The target is a Retrotransposon Copia-like N-terminal domain-containing protein from Malus, and the sequence used here may be a single domain of it. Its site is largely helical, with aromatic and aliphatic side chains among charged ones and a loop near the C-terminus.

Target sequence: MASSSSSAAPSVTNFLTIKLDRNNYPLWRAQFLPLLRSRNLLSYVTGETQCSSAFLLDDNGKFTDKVNPLNNEWIQTDQMILSWITSSLTPKVLATIVNKIDSASAWSSNLN

The starting design is a three-helix minibinder of 67 residues: QRSVAEIIDSAIERAEDSDDESDREFERVLAIAIFFLARPRRGRGRRRRFRRLRRRIRRLFRRLFRR

Predicted structure:
């Protein structure tokens, strides 16, 4: 785990003291928005920052097999934000989600 | 037995069908959380379907933080 900034990311859990439940979404949102703004991440959430293509394009606009490094950075930021959301759930909500996932067969192996 | 993708699709539909705005917002967070916790290990063969579901999830995310 690399510390590429002067402040370590683990302190995010101190920001997420309000855990989401059915009755407190406005409070949860109120704590979460400043976190996104302080990390300059709001544009990623609102879609203002466009997701780069996963692979670089050639001169004809056709995808190559070369990975676009900007897309990788975008994906990492996106995954970090999503992990913050799941860390901000009550145990009851989290247990509900885990039970649904444990009952699933596979990601997309639907044979329909 | 349902796939994870079908579970996510159902969660998104529930988030769009609720009459109560606060229920819709909670269901949106739930769908996002299911997607994050259940996402498959990254593989070359699943990237296109994963991106489509991710796009739907990001739309819900934007609605949570409208303007």
């Amino acid at each position: 785990m690399a510390s590429s900034s002067s402040s370590a990311a683990p302190s995010v859990t101190n920001f997420l003291t309000i855990k989401l439940d059915r009755n407190n979404y406005p409070l949860w949102r109120a704590q979460f928005l400043p976190l996104l703004r302080s990390r300059n991440l709001l544009s990623y959430v609102t879609g203002e920052t466009q997701c780069s293509s996963a692979f670089l394009l050639d001169d004809n606009g056709k995808f190559t097999d070369k990975v676009n490094p900007l897309n990788n950075e975008w994906i990492q930021t996106d995954q970090m934000i999503l992990s913050w959301i799941t860390s901000s759930l009550t145990p009851k909500v989290l247990a509900t989600i885990v039970n649904k996932i444990d009952s699933a067969s596979a990601w997309s192996s639907n044979l329909n | 037995q349902r796939s994870v993708a079908e579970i996510i699709d159902s969660a998104i539909e529930r988030a769009e069908d609720s009459d109560d705005e606060s229920d819709r917002e909670f269901e949106r967070v739930l769908a996002i959380a299911i997607f994050f916790l259940a996402r498959p290990r990254r593989g070359r063969g699943r990237r296109r379907r994963f991106r489509r579901l991710r796009r739907r999830i990001r739309r819900l995310f934007r609605r949570l933080f409208r303007r």

The binder's second helix lies across target L20, L82 and I97, its third meets the target helix bearing Y25 and W28, and its N-terminus runs along the target loop at S105 to W107. All structures and binding outcomes here come from a prediction model, not from measurement. Each candidate mutates the incumbent, the best design so far, and is compared with it.

## Candidate 1: R58Q

R58Q shortens an arginine in the binder's third helix that rests against target W74. The mutation is predicted to be beneficial and is carried forward. The glutamine contacts target T46 and G47 instead, while binder F36 gains target I81 and I85 and binder F61 loses I85. A shorter, neutral side chain may let the helices settle more closely.

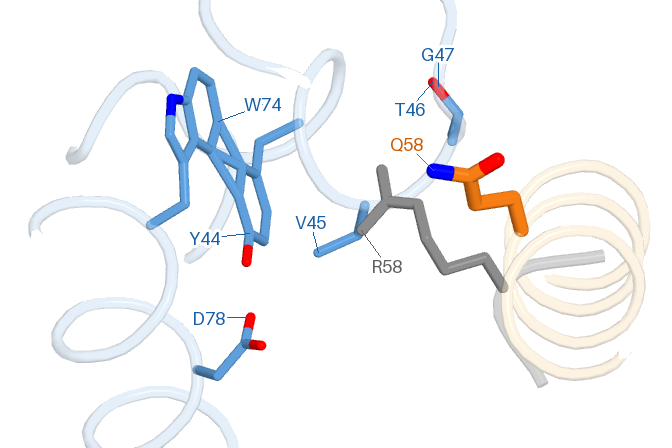
R58Q near target T46, G47 and W74, with the old side chain gray, the new one orange and target residues blue. Each close-up shows one of several predicted models, with close polar atoms joined by dashes; the description keeps to bonds found in a majority of the models.

## Candidate 2: F65H

Binder F65, near the end of the third helix, sits among target W28, R29, F32, L33 and L36. F65H is far inferior by the score, so the incumbent stays. The model cannot place this binder with confidence. A smaller, polar ring probably suits this mostly hydrophobic pocket poorly.

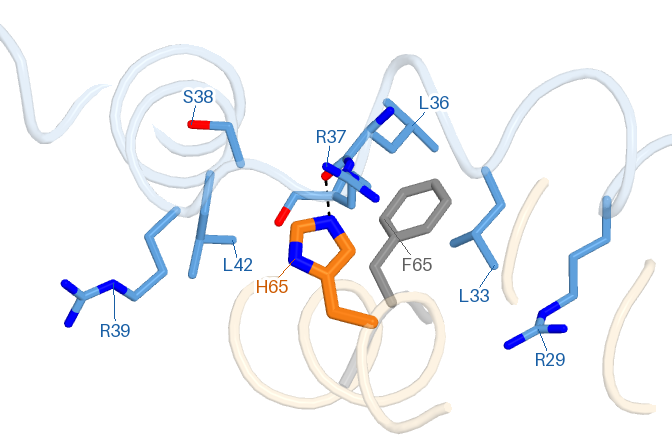
F65H with target R29, L33, L36 and L42.

## Candidate 3: F26R

F26R puts a charge in the binder's second helix, where the phenylalanine touches target L20, D21, R22 and V93. The mutation is predicted to be strongly deleterious and is dropped. No reliable binding arrangement emerges. The likely costs are the loss of a flat ring and a positive charge placed beside target R22.

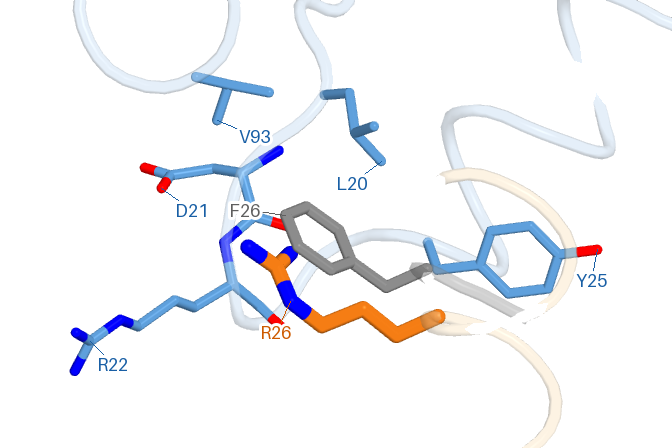
F26R with target L20, D21, R22 and V93.

## Candidate 4: F26Y and F36Y

Two rings in the binder's second helix gain hydroxyls. F26 touches target L20, D21, R22 and V93, and F36 touches target D78, I81, L82 and I85. The pair is superior by the score and becomes the incumbent. Binder Y26 keeps its neighbours except V93, and Y36 keeps all of them. Tyrosine may suit these patches because both mix hydrophobic and charged residues, but no new hydrogen bond appears and neither mutation can be credited alone.

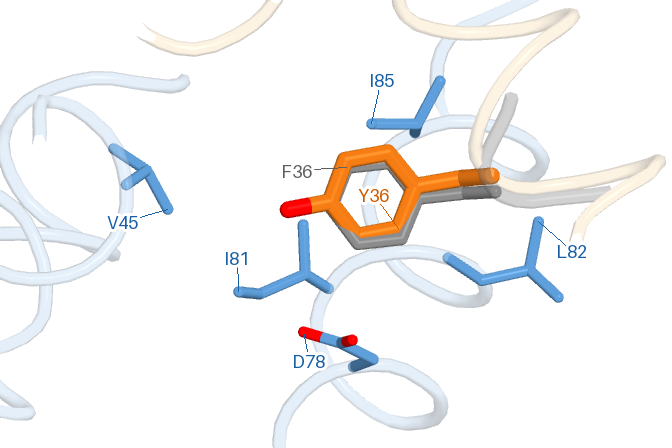
F36Y with target D78, I81, L82 and I85.

## Candidate 5: Y36L

Y36L removes the binder ring that spans target D78, I81, L82 and I85. It is predicted to be deleterious, and the tyrosine stays. Leucine reaches only L82, and the salt bridge from binder R54 to target D78 is among the other losses. The patch seems to need the breadth that both aromatic residues offer.

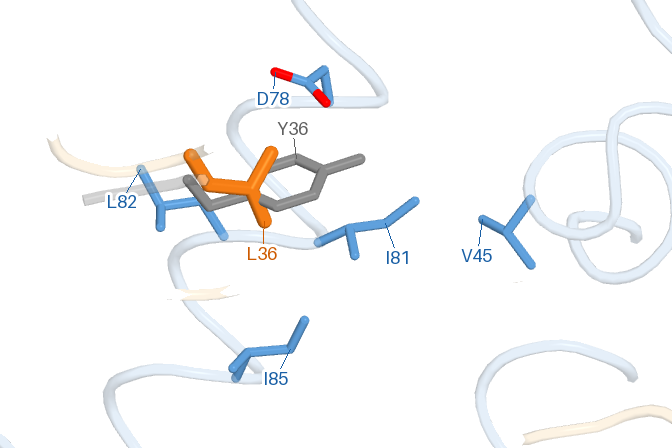
Y36L with target D78, I81, L82 and I85.

## Candidate 6: R41H and R67F

Binder R41 lies in the second helix and R67 at the C-terminus, and neither holds a consistent contact with the target. Together the mutations are predicted to be neutral and are not adopted. Binder H41 also stays free, while F67 touches target L33. A hydrophobic contact at a probably mobile chain end may be worth little.

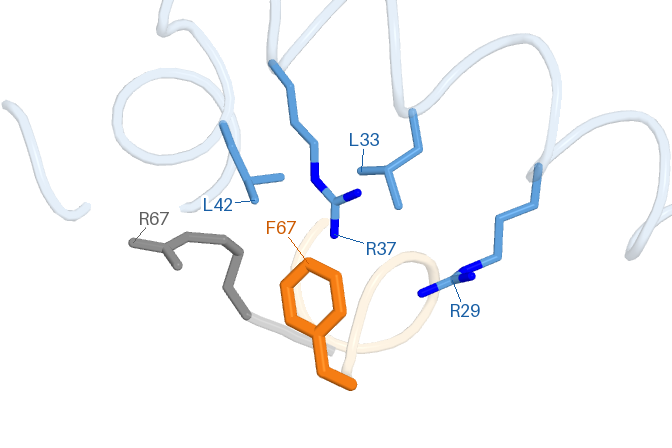
R67F with target R29, L33 and R37, the old binder laid onto the new pose.

## Candidate 7: V4A, A33L, L37A and F65R

These mutations span all three binder helices. V4 touches target W107, A33 grazes target I85, L89 and I97, L37 lies against target L82, T86 and I97, and F65 fills the pocket beside target F32. By the score the candidate is far inferior, and it is discarded.

The binder sits differently. Its L33 reaches target I85 and I97, but its A4 only brushes target A104, its A37 touches only target I101, and its R65 comes near the like charge of target R37. Trading the pocket's phenylalanine for a charge is a plausible cause, though the effects cannot be separated.

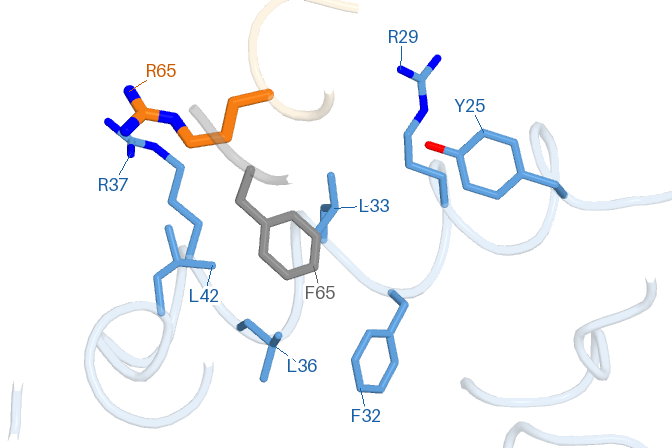
F65R with target F32, L33, L36 and R37.

## Candidate 8: S22A and V29G

In the binder's second helix, S22 has only a glancing contact with target R22, while V29 nestles against target L20, Y25 and W28. The combination is predicted to be strongly deleterious and is rejected. The placement of the binder becomes uncertain. Glycine removes hydrophobic surface and tends to destabilize helices, making V29G the likelier cause, although it is not tested alone.

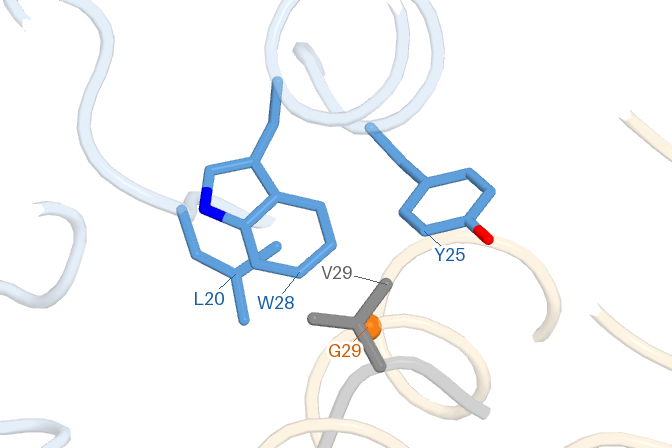
V29G with target L20, Y25 and W28.

## Candidate 9: L64F

L64F enlarges a residue in the binder's third helix that leans on target Y25 and hydrogen-bonds through its backbone to target Y25 and R29. The result is far inferior by the score, and leucine is retained. The model finds no dependable docking. The rigid ring may crowd a spot where the binder backbone must approach closely.

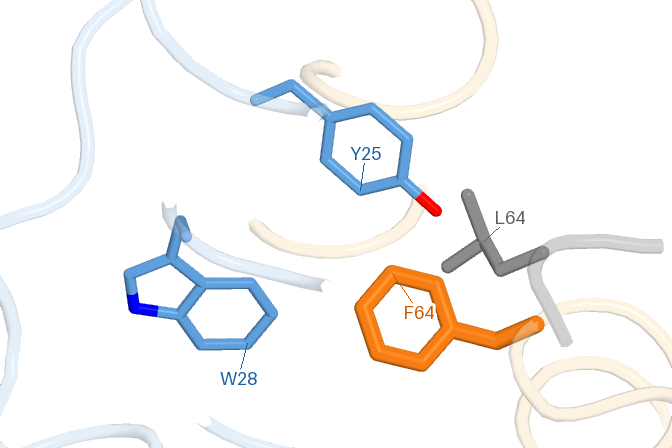
L64F with target Y25 and W28.

## Candidate 10: I34Y

Binder I34, in the second helix, contacts target I97 and I101. Replacing it with tyrosine is predicted to be beneficial, giving a new incumbent. Y34 keeps both isoleucines and adds target K100, and the binder's N-terminus gains contacts with target S105, A106 and S108. The ring probably covers the lysine's aliphatic stem while leaving its hydroxyl near solvent.

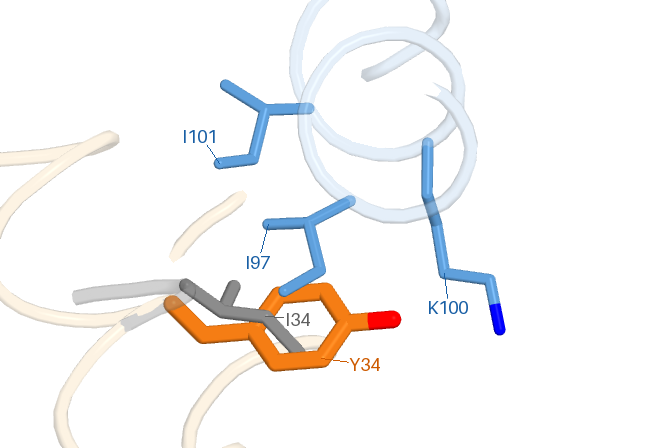
I34Y with target I97, K100 and I101.

## Candidate 11: E25D, P40W, R47M and R62S

In the binder's second helix, E25 touches target Y25 and P40 touches target W107. In the third, R47 touches target F55, and R62 lies against target T46 and hydrogen-bonds to its backbone. The set is superior by the score, and all of it is carried forward.

Binder D25 keeps target Y25, W40 lies against target Q79 and L82, M47 has no lasting partner, and S62 only skims target T46. Binder R41 now forms a salt bridge with target D102 and binder R42 bonds to the backbone of target I101, while binder A38 and F50 lose contacts with target W107. Replacing proline may let the end of the helix reorganize, but no mutation here is isolated.

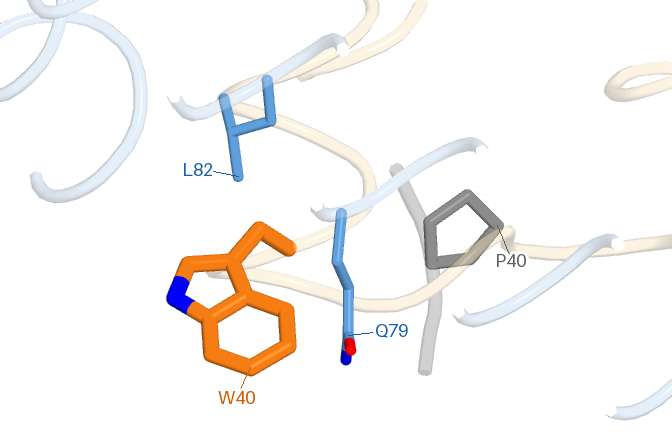
P40W with target Q79 and L82, the old binder laid onto the new pose.

## Candidate 12: R41P

Binder R41 now rests on target V98 and pairs with target D102. R41P is predicted to be deleterious and is set aside. Proline makes no persistent contact, and binder Q1, R2 and A38 also lose interactions. The missing salt bridge and a distorted helix could both contribute. The neutral candidate containing R41H came before this bridge formed.

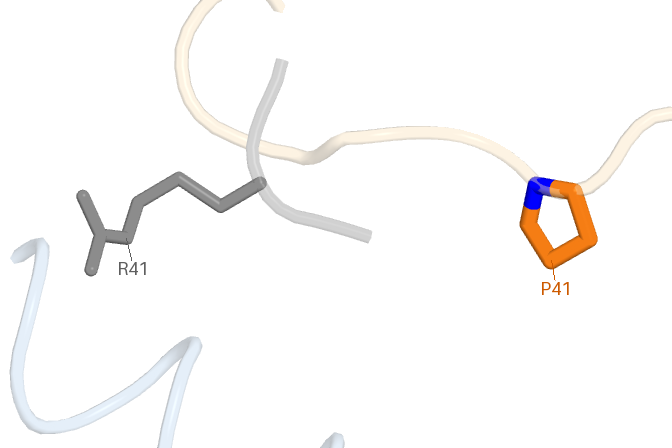
R41P, with the old binder laid onto the new pose and no target residue near enough to draw.

## Candidate 13: R42S

At the end of the binder's second helix, R42 touches target I101 and hydrogen-bonds to the backbone of target I101 and A104. By the score, R42S is inferior to the incumbent, which stands. Serine holds none of these contacts, and binder Q1 loses target S105. It is probably too short to reach the backbone carbonyls.

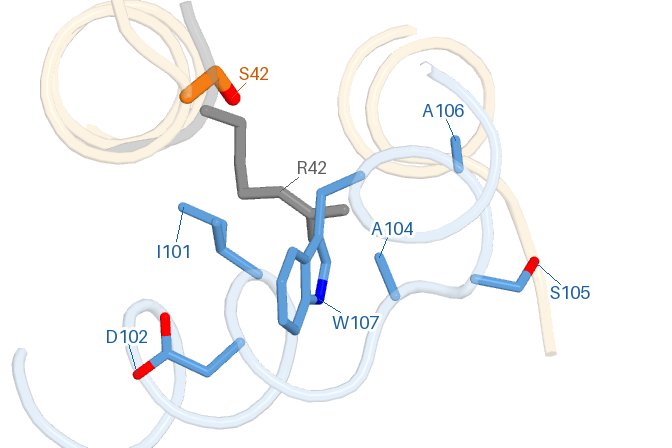
R42S with target I101, D102 and A104.

## Candidate 14: F65M

F65M places a flexible hydrophobic chain where the binder's ring contacts target W28, R29, F32, L33, L36 and L42. The mutation is predicted to be deleterious and is not kept. Methionine preserves the backbone hydrogen bond to R29 but loses packing against W28 and R29, while binder R49 and F50 gain target W107. Hydrophobicity alone appears insufficient in this pocket.

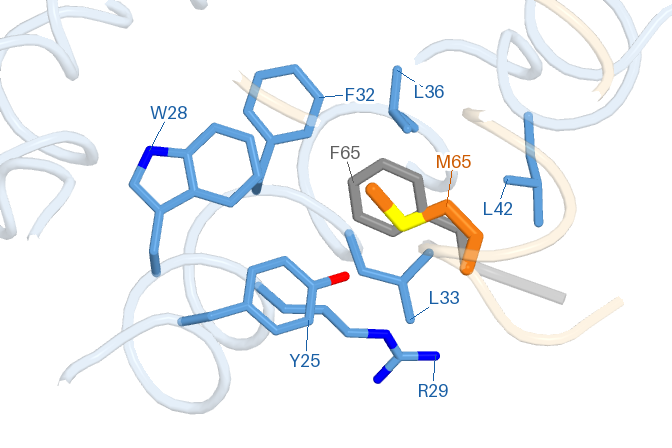
F65M with target W28, R29, F32, L33, L36 and L42.

## Candidate 15: V4Q

Binder V4, at the start of the first helix, touches target W107 and forms backbone hydrogen bonds with target A106 and W107. V4Q is inferior by the score, so valine remains. Glutamine turns to target I101 and bonds to its backbone, while binder R42 loses its own bond there and binder L37 loses target T86 and L94. The glutamine may compete with R42 as well as giving up the loop pairing.

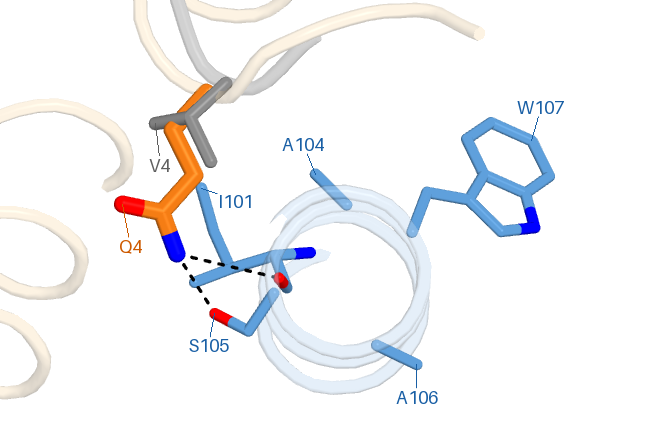
V4Q with target I101, A106 and W107.

## Candidate 16: A33W

A33W greatly enlarges a residue in the binder's second helix that lies just within reach of target I85, L89 and I97. It is predicted to be strongly deleterious, and the incumbent is unchanged. Tryptophan contacts target W28, F32, V45, I85 and L89, but binder L37 loses target L82, T86 and L94. The bulky ring probably props the helix away from the surface, so its own contacts come at a neighbour's expense.

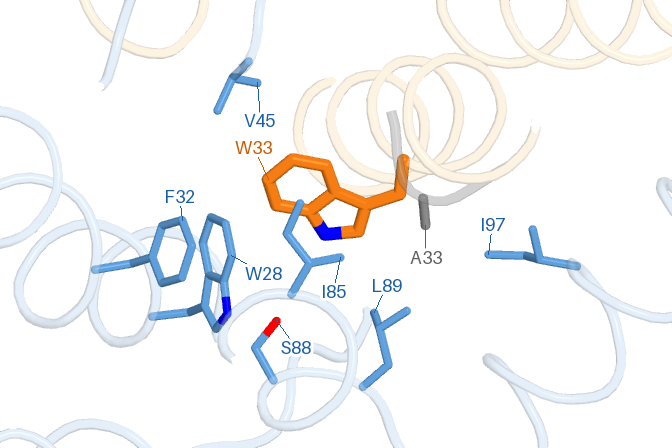
A33W with target W28, F32, V45, I85 and L89.

## Candidate 17: F65L

F65L swaps the binder ring in the pocket around target W28, F32 and L36 for a branched aliphatic group. This candidate is inferior by the score and is dropped. Leucine keeps the backbone bond to target R29 but packs against only L36, and binder R66 loses target L42 and its salt bridge with target E48. Taken with the other replacements, this suggests that the pocket needs a broad, nonpolar ring.

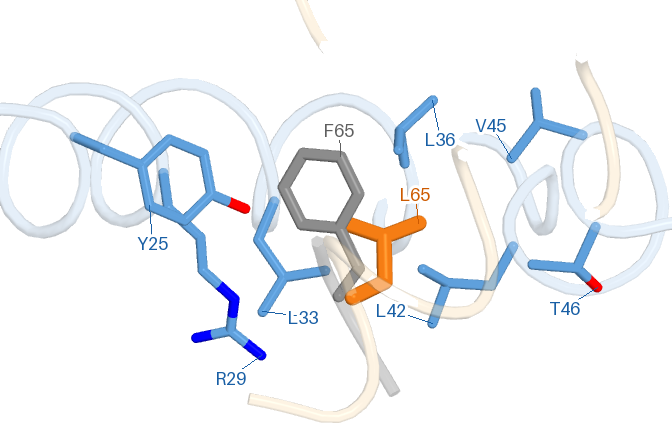
F65L with target R29, L33, L36 and L42.

## Candidate 18: Y34L

Binder Y34 covers target I97, K100 and I101. Changing it to leucine is predicted to be deleterious, so tyrosine is kept. Like the original isoleucine, leucine touches I97 and I101 but misses K100, and binder L37 loses target L94. This supports the inference that tyrosine's longer reach matters.

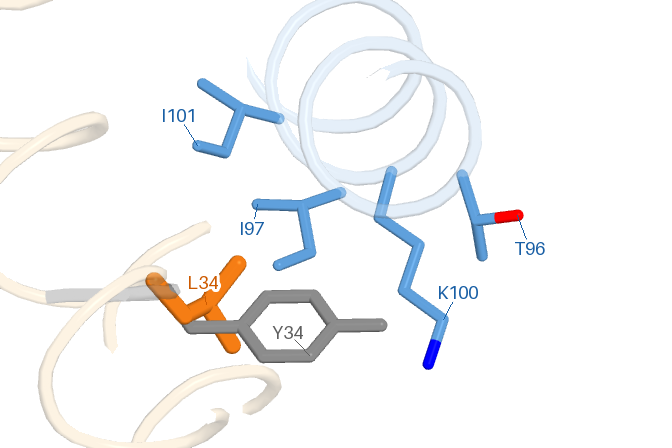
Y34L with target I97, K100 and I101.

## The overall best design

Candidate 11 is the overall best. It carries E25D, F26Y, I34Y, F36Y, P40W, R47M, R58Q and R62S, is far superior to the start by the score, and has a confidently predicted interface.

Final sequence: QRSVAEIIDSAIERAEDSDDESDRDYERVLAIAYFYLARWRRGRGRMRRFRRLRRRIQRLFSRLFRR

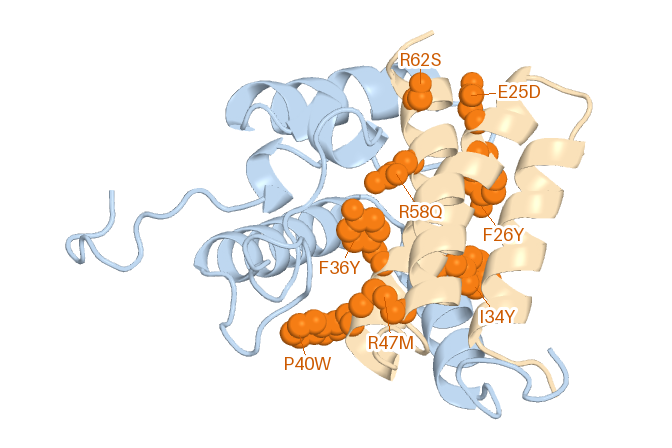
The final complex, target pale blue and binder pale orange, with side chains that differ from the start as orange spheres.

## What this target wants

The predictions favor aromatic rings at the binder's main anchors: phenylalanine at 65 in the pocket around target W28, F32 and L36, and tyrosine at 34 across target I97, K100 and I101. They also favor rings at 26, beside target L20 and R22, and at 36, over target I81, L82 and I85. Between these they favor modest side chains, with alanine at 33 and leucine at 64. Binder V29 and L37 look worth preserving, although they are changed only alongside other residues.

At the margins, the predictions favor valine at 4 against the target's W107 loop, glutamine at 58 near target T46, and arginines at 41 and 42 reaching target D102 and the backbone around I101. Binder W40 adds contact with target Q79 and L82, but its individual value is unknown.

They disfavor polar, charged or aliphatic replacements at 65, arginine at 26, leucine at 34 or 36, large rings at 33 or 64, proline at 41 and probably glycine at 29. Extra contacts at one position are a poor guide when they cost neighbouring residues theirs.